# Pairing with the strands of a YopX family protein

A phenylalanine lies at the middle of this site, on a target strand whose backbone is open to pairing. The target is a YopX family protein from Empedobacter, possibly a single domain, and its partner is a 64-residue minibinder. All structures and verdicts on binding here come from computation, not experiment.

Target sequence: MREILFKGQRVDNGQWVYGSFVSYEKTFGIIEKENIEYTCDGGALEFLYTEVRFDTVSQFTGLLDKKGNKIFEGDRVKFHYFYQGVYYGGAIECEIEVEGVIEITSLGLFLKCENPDDGGYLLFYQPHEDSFEKIGNIHE

Starting binder: MLLLPDGEIYAFPARIEEKDGKKRLTVDVSGYKDKKGKKIPEVLPIILVTKDKNGNPIAYLKLF

Computed backbone of the complex, before any changes:
């Protein structure tokens, strides 16, 4: 099963925090892994959570970049795409590099290219961690 | 849009309080029983809390 993980920016300082998502009325939070535990008798779970801006809450895509960083929806990435063409006298290798934002769609993970003429890529078909470099996020 | 697998949703009594400048959610899972005596895992990716008609918090946990 894919790891289910969220991030959000703290309301008090804007720093990213990672973990489980909690919603209560109009308050939204992230619970870091170390802040979840059973009580001594095992009858209750206790969570300590940090309030975050809801518009920054995003889910881990399951993709890693080439440095092993987790890629979340809303992250900006460089995407390297390699293909081989046939040229007179032999094969040639072509390299395409695009930048864009990772989105979660009903069809799967999508890279929406920064240049609209480049369109986008459905990543579910070719998920290679060496193909990505995380370079930012839409909220930075 | 969220990317979540199918799972079962369970409702439990809850309390929300502030302690040492941090918000604490306590979820009473003492009534939970499964077929093999397994506890609810401490890795719970989503917790939705609402109030019942009397204003008491209820936590909804999705188990996978």
């Amino acid at each position: 099963m894919r790891e289910i993980l969220f991030k959000g920016q703290r309301v008090d300082n804007g720093q990213w925090v990672y973990g489980s998502f909690v919603s209560y009325e109009k308050t939204f939070g992230i619970i870091e892994k170390e802040n979840i535990e059973y009580t001594c008798d095992g009858g209750a779970l206790e969570f300590l959570y940090t309030e975050v801006r809801f518009d920054t809450v995003s889910q881990f895509t399951g993709l890693l970049d080439k440095k092993g960083n987790k890629i979340f929806e809303g992250d900006r990435v460089k995407f390297h795409y390699f293909y081989q063409g046939v040229y007179y006298g032999g094969a040639i290798e072509c390299e395409i590099e695009v930048e864009g934002v990772i989105e979660i769609t009903s069809l799967g993970l999508f890279l929406k290219c920064e240049n609209p003429d480049d369109g986008g890529y459905l990543l579910f078909y070719q998920p290679h961690e060496d193909s990505f470099e995380k370079i930012g996020n839409i909220h930075e | 849009m969220l990317l979540l697998p199918d799972g079962e949703i369970y409702a439990f009594p809850a309390r929300i309080e502030e302690k040492d400048g941090k918000k604490r959610l306590t979820v009473d899972v003492s009534g939970y029983k499964d077929k093999k005596g397994k506890k609810i895992p401490e890795v719970l990716p989503i917790i939705l809390v609402t109030k019942d008609k009397n204003g008491n918090p209820i936590a909804y946990l999705k188990l996978f």

That phenylalanine is target F47. The binder's second strand pairs with target L45 to Y49, and its third with target F21 to S23. Each mutant is built on the best design so far, called the reference, and compared with it. Its edits arrive together and share the outcome.

## The paired strands and their flanks

What happens with L to M at position 4 and L to V at position 25? The mutant underperforms in silico. Binder M4 only grazes target I4, where leucine packs. Binder V25 keeps its backbone bond to target F47 but shifts its packing from that ring to target V22. Thinner cover of these hydrophobic residues may be the cost.

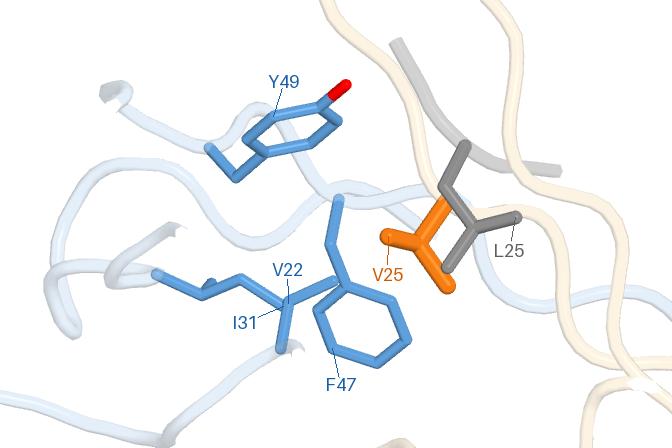
L to V at binder position 25 near target V22, F47 and Y49, with the old side chain gray, the new one orange and the target's residues blue. Here and below, any dashes link polar atoms that lie close in one sampled model; the text goes by what most predictions agree on, which may be fewer bonds.

How do V to Y at position 29 and I to L at position 47 fare? Predicted binding is much weaker. Both keep their backbone bonds and touch more of the target: binder Y29 adds Y38 and L45, and binder L47 adds I31. The contacts do not explain the drop, though a large ring may fit the loop poorly.

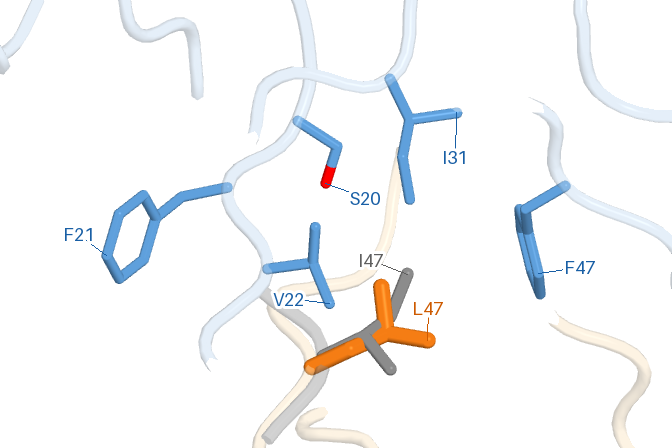
I to L at binder position 47, beside target F21, V22, I31 and F47.

What about T to K at position 26, K to M at position 39 and L to Y at position 44? This mutant is inferior by the score. Binder K26 gains a salt bridge to target E46, but binder M39 lets go of target Y38. Binder Y44 packs on target I4, giving up leucine's contact with target F47 and its backbone bond to target S20. The losses seem to outweigh the new charge pair.

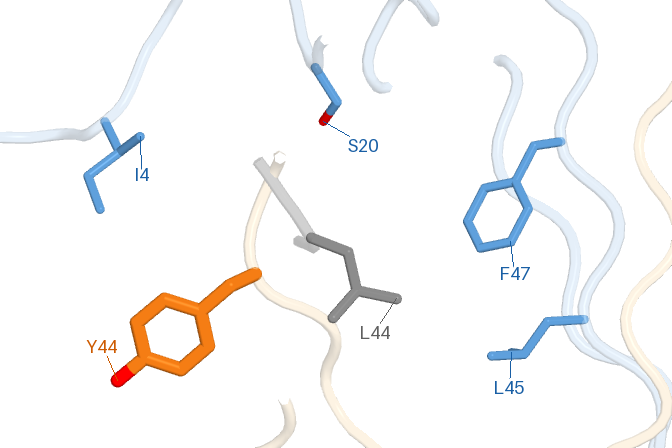
L to Y at binder position 44, with target I4, S20 and F47.

What follows from L to I at position 3 and K to Q at position 23? The pair is predicted to be harmful. Binder I3 loses leucine's packing on target R2 and I104 and its backbone bond to target Q59, perhaps because it branches so near the backbone. Neutral binder Q23 stays paired with target Y49 but cannot form lysine's salt bridge to target E51.

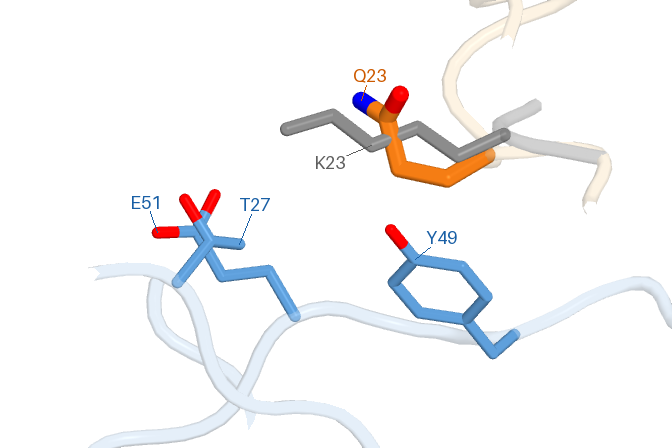
K to Q at binder position 23, near target T27, Y49 and E51.

What comes of I to Y at position 16, K to I at position 51 and F to L at position 64? The mutant is far inferior by the score. In the reference, binder I16 and K51 flank target Y24, K51 pairs with target E25, and binder F64 rests on target M1 and I4. The mutant cannot be placed reliably on the target, so its contacts offer no explanation.

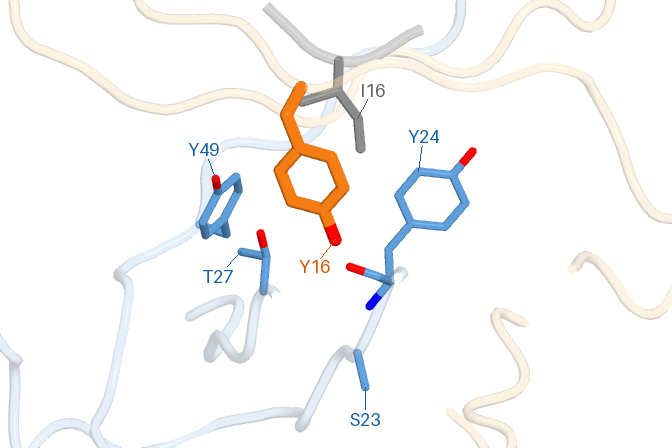
I to Y at binder position 16, with target S23, Y24, T27 and Y49.

How does the binder take L to M at position 4, K to R at position 23 and L to M at position 25? Predicted binding is weaker. Binder M4 still packs on target I4. Binder R23 trades the salt bridge to target E51 for a hydrogen bond to target T27, while binder M25 holds target F47 but leaves target Y49. Binder L44 also slips off F47, which may matter.

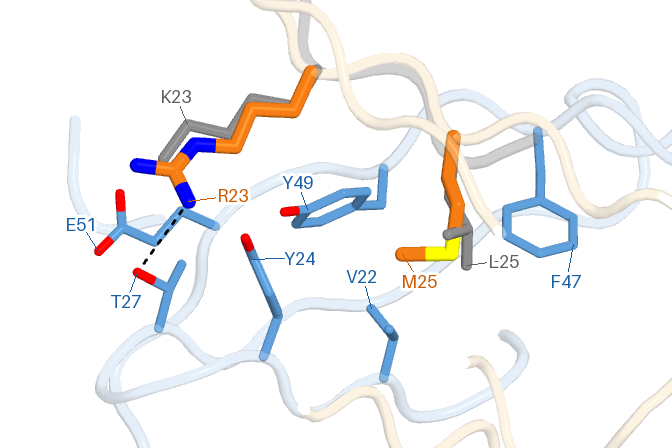
K to R at binder position 23 and L to M at position 25, among target T27, F47, Y49 and E51.

## The loops and the third strand

What do K to R at position 38 and P to T at position 45 do? Together they underperform in silico. Neither residue at binder position 38 touches the target steadily. Binder T45 hydrogen-bonds to target S20 but loses proline's packing on target I4 and its backbone bond to target F21. Proline's rigid ring may help shape the entry to the third strand.

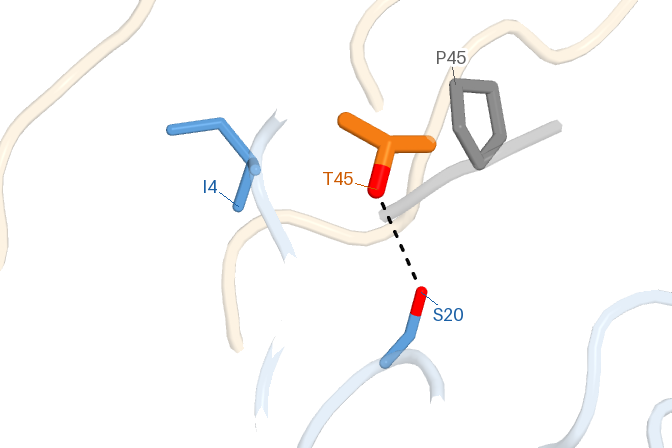
P to T at binder position 45 near target I4 and S20, with the old binder laid onto the new pose.

Where do V to A at position 29, L to A at position 44 and F to V at position 64 lead? They lead to weaker predicted binding. The backbone bonds at binder positions 29 and 44 survive, but the three smaller side chains lose their packing: 29 on target A44, 44 on target F47, and 64 on target M1 and I4. Backbone pairing apparently needs side-chain support.

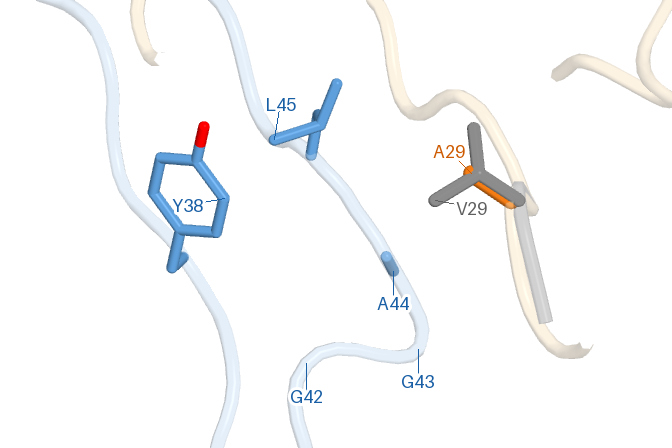
V to A at binder position 29, beside target Y38, G43, A44 and L45.

What is the effect of I to L at position 47 with L to K at position 48? The combination is predicted to be harmful. Binder L47 keeps isoleucine's contacts, and position 48 hardly meets the target with either residue, so the contacts say little. Losing a beta-branched residue, which suits strands, or adding a charge could unsettle the binder itself.

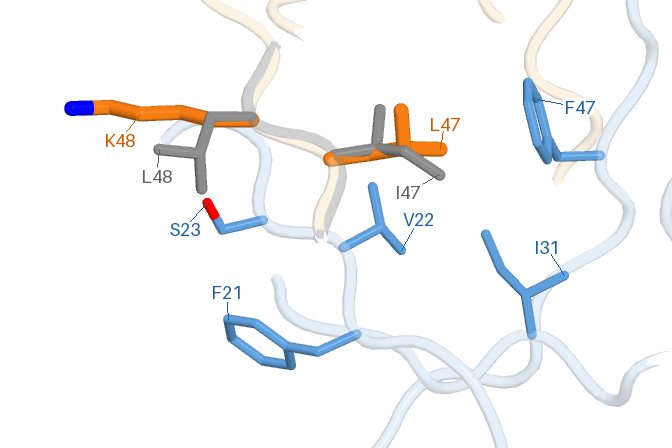
I to L at binder position 47 and L to K at position 48, with target F21, V22, S23 and F47.

## The amino terminus and the strand ends

How do L to H at position 3, I to M at position 46 and P to Y at position 57 compare? The mutant is inferior by the score. Binder H3 keeps target Q59 and I104 but loses target R2. Binder M46 moves from target F6 to F21, and binder Y57, like proline, only brushes target Y24. Looser packing near the target's amino terminus is a possible cause.

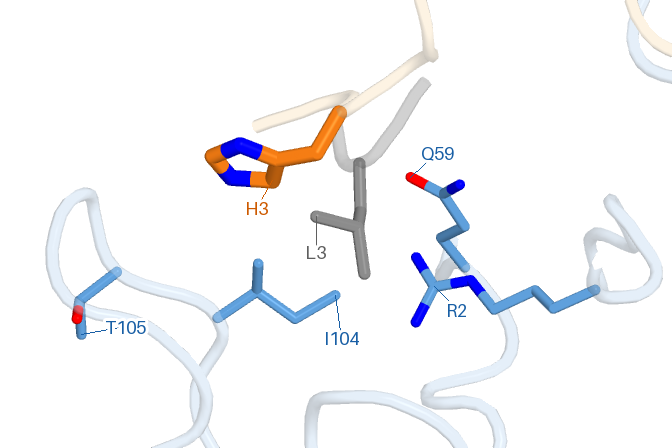
L to H at binder position 3, near target R2, Q59 and I104.

What happens with L to H at position 2 and K to Y at position 23? This mutant outperforms in silico and becomes the reference. Binder H2 leaves target F6 and lies loosely near target Q59 and I104. Binder Y23 keeps the backbone pairing and packing with target Y49 but has no salt bridge to target E51, so that bridge is evidently dispensable here. Tyrosine against tyrosine may be the better fit, though the contacts show no clear gain.

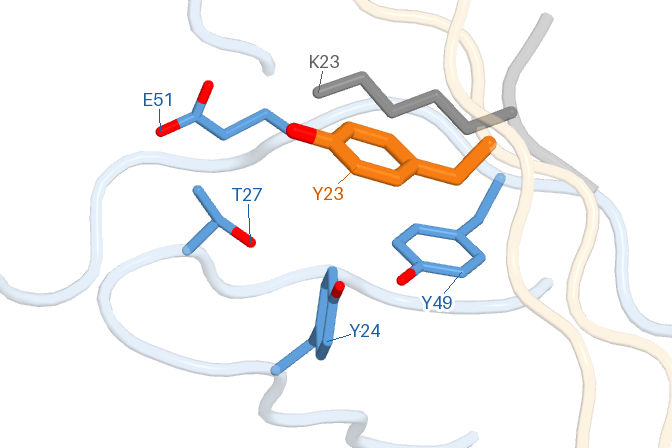
K to Y at binder position 23, beside target T27, Y49 and E51.

What about D to P at position 34 and P to T at position 45? Predicted binding is weaker. Binder position 34 stays clear of the target. In the new reference, binder P45 is modelled packing on target F47 with a backbone bond to target S20, whereas T45 meets target I4 and F21 instead. Moving one proline out and another in may change the shape of this loop.

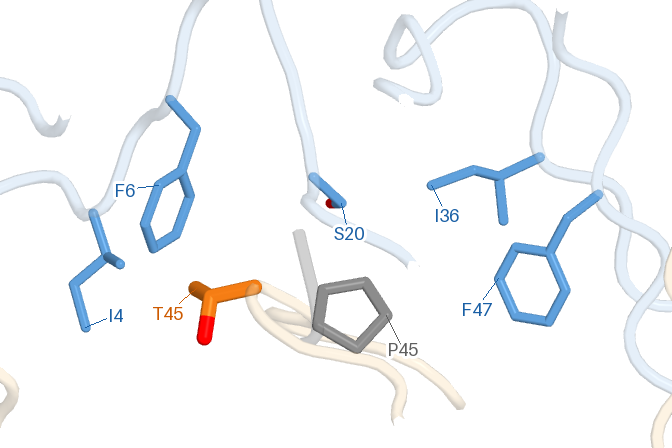
P to T at binder position 45, with target I4, S20 and F47.

How do M to P at position 1 and P to T at position 45 fare? They underperform in silico. Binder M1 now packs on target F6 and V57, and P1 keeps only F6. Binder T45 again gives up target S20 and F47 for target I4. The recurring threonine is a suspect, although it never appears alone.

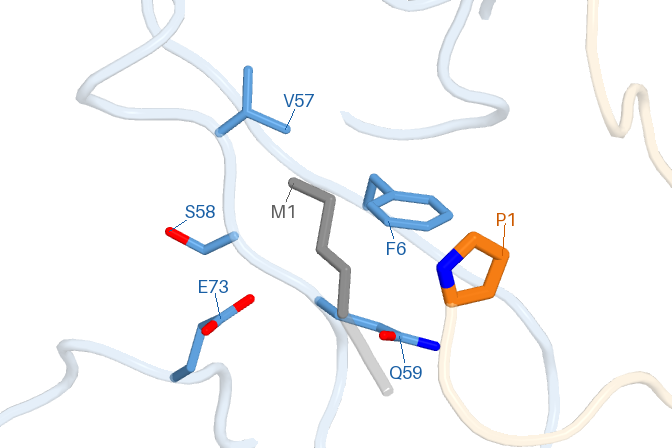
M to P at binder position 1, near target F6, V57 and Q59.

## The loops beside target G43 and F47

What comes of M to P at position 1, V to T at position 29 and L to V at position 44? The mutant is superior by the score, and all three edits carry into the new reference. Binder P1 hardly touches the target. Binder T29 gives up packing on target A44 for an extra hydrogen bond to the backbone of target G43, presumably through its hydroxyl. Binder V44 packs on target F47 and bonds to target S20 through its backbone, whereas L44 in the outgoing reference lies on target K33. Either of these loop edits could explain the gain.

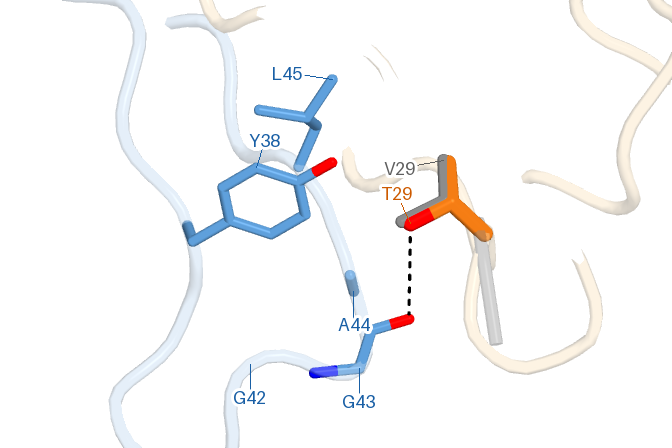
V to T at binder position 29, beside target Y38, G43, A44 and L45.

What do T to V at position 29 and P to T at position 45 do? They are predicted to be harmful. Binder T45 matches proline's contacts in this reference, target I4 and F21. Binder V29 packs on target Y38, A44 and L45 but lacks the extra bond to target G43, and binder E42 loses target Y38. This suggests that the hydroxyl is useful, without isolating it.

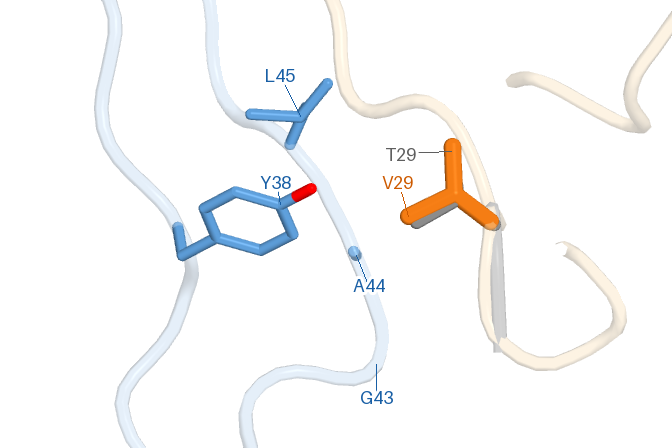
T to V at binder position 29, with target Y38, G43, A44 and L45.

How does the binder take H to V at position 2, T to W at position 29 and V to S at position 44? It underperforms badly in silico. Binder V2 moves from target I104 to F6. Binder W29 packs on target A44 and L45 without threonine's extra bond, and small, polar binder S44 loses target F47. Binder K39 and I40 also release target Y38, hinting that tryptophan crowds the loop.

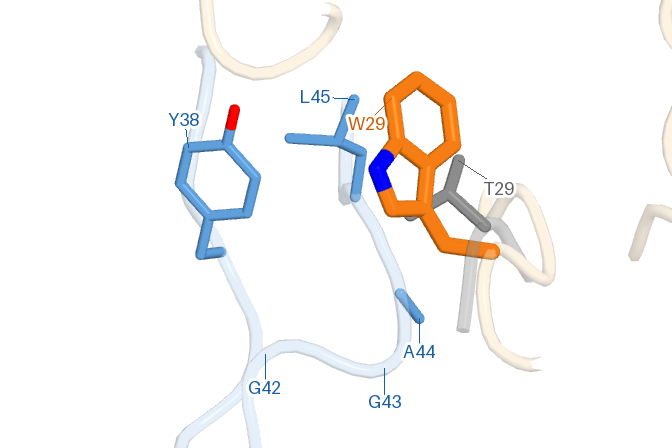
T to W at binder position 29, near target Y38, G43, A44 and L45.

## Along the third strand

What follows from L to I at position 4, V to I at position 44 and V to F at position 49? Predicted binding is far weaker. Binder I4 leaves target I4 for target Q59, and binder I44 loses target F47. Binder F49 keeps target S23 and Y24 and adds target V22, while binder R24 stops packing on target E46 and L48. The ring's bulk may push the strands out of position.

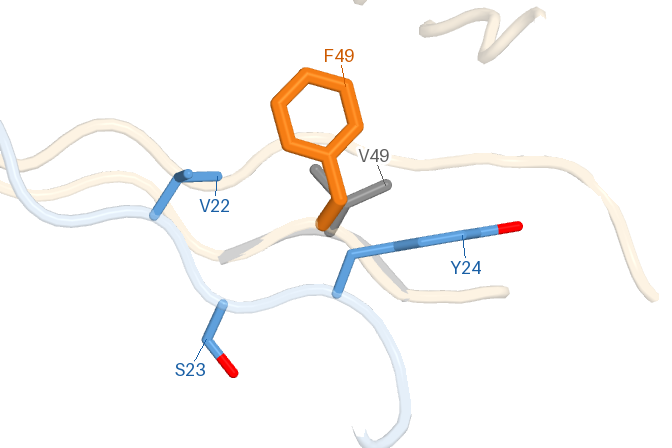
V to F at binder position 49, beside target V22, S23 and Y24.

What is the effect of L to F at position 3, E to D at position 42 and I to V at position 47? The set is predicted to be harmless, scoring about level, and the reference stays. Binder F3 keeps target I104, swaps target T61 for R2, and gains backbone bonds to R2 and target Q59. The shorter binder D42 still packs on target Y38 but loses the hydrogen bond to its backbone. Binder V47, beta-branched like isoleucine, retains the same contacts. Gains and losses may cancel.

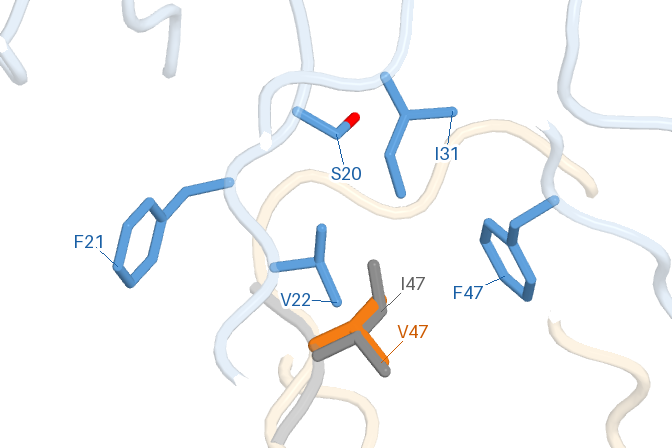
I to V at binder position 47, with target F21, V22 and F47.

## What the target asks of a binder

The best design carries M to P at position 1, L to H at position 2, K to Y at position 23, V to T at position 29 and L to V at position 44. It is far superior to the start by the score, and its interface is modelled with confidence.

Final binder: PHLLPDGEIYAFPARIEEKDGKYRLTVDTSGYKDKKGKKIPEVVPIILVTKDKNGNPIAYLKLF

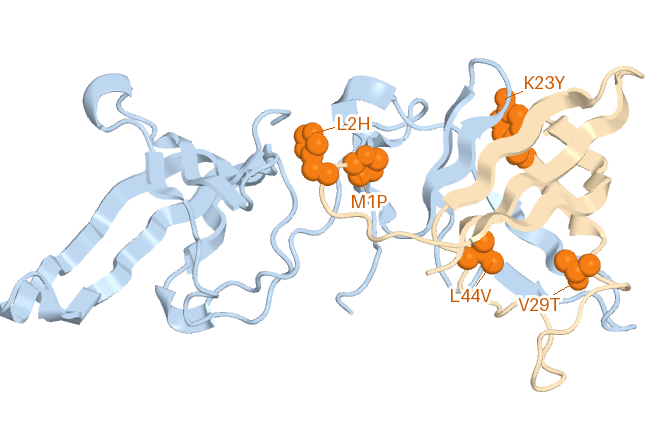
The final complex, with the target pale blue, the binder pale orange and the side chains that differ from the start as orange spheres.

The predictions favor backbone pairing along both target strands: binder positions 23, 25 and 27 with target Y49, F47 and L45, and binder positions 45, 47 and 49 with target F21 and S23. They favor medium-sized aliphatic side chains around target F47, namely binder L25, V27, V44 and I47, with valine apparently tolerated at 47.

At the edges, the preferred design sets binder Y23 against target Y49 and a small hydrogen-bonding T29 against target G43. Binder L4, P5, P45 and F64 cover target I4, while binder I16 and V49 pack on target Y24. Binder R24 and K51 pair with target E46 and E25.

The predictions disfavor mutants with large rings at binder positions 29, 44 or 49, alanine or serine at 44, threonine at 45, leucine at 47, or a smaller residue at 64. Each of these comes bundled with other edits, so they are cautions rather than proven rules.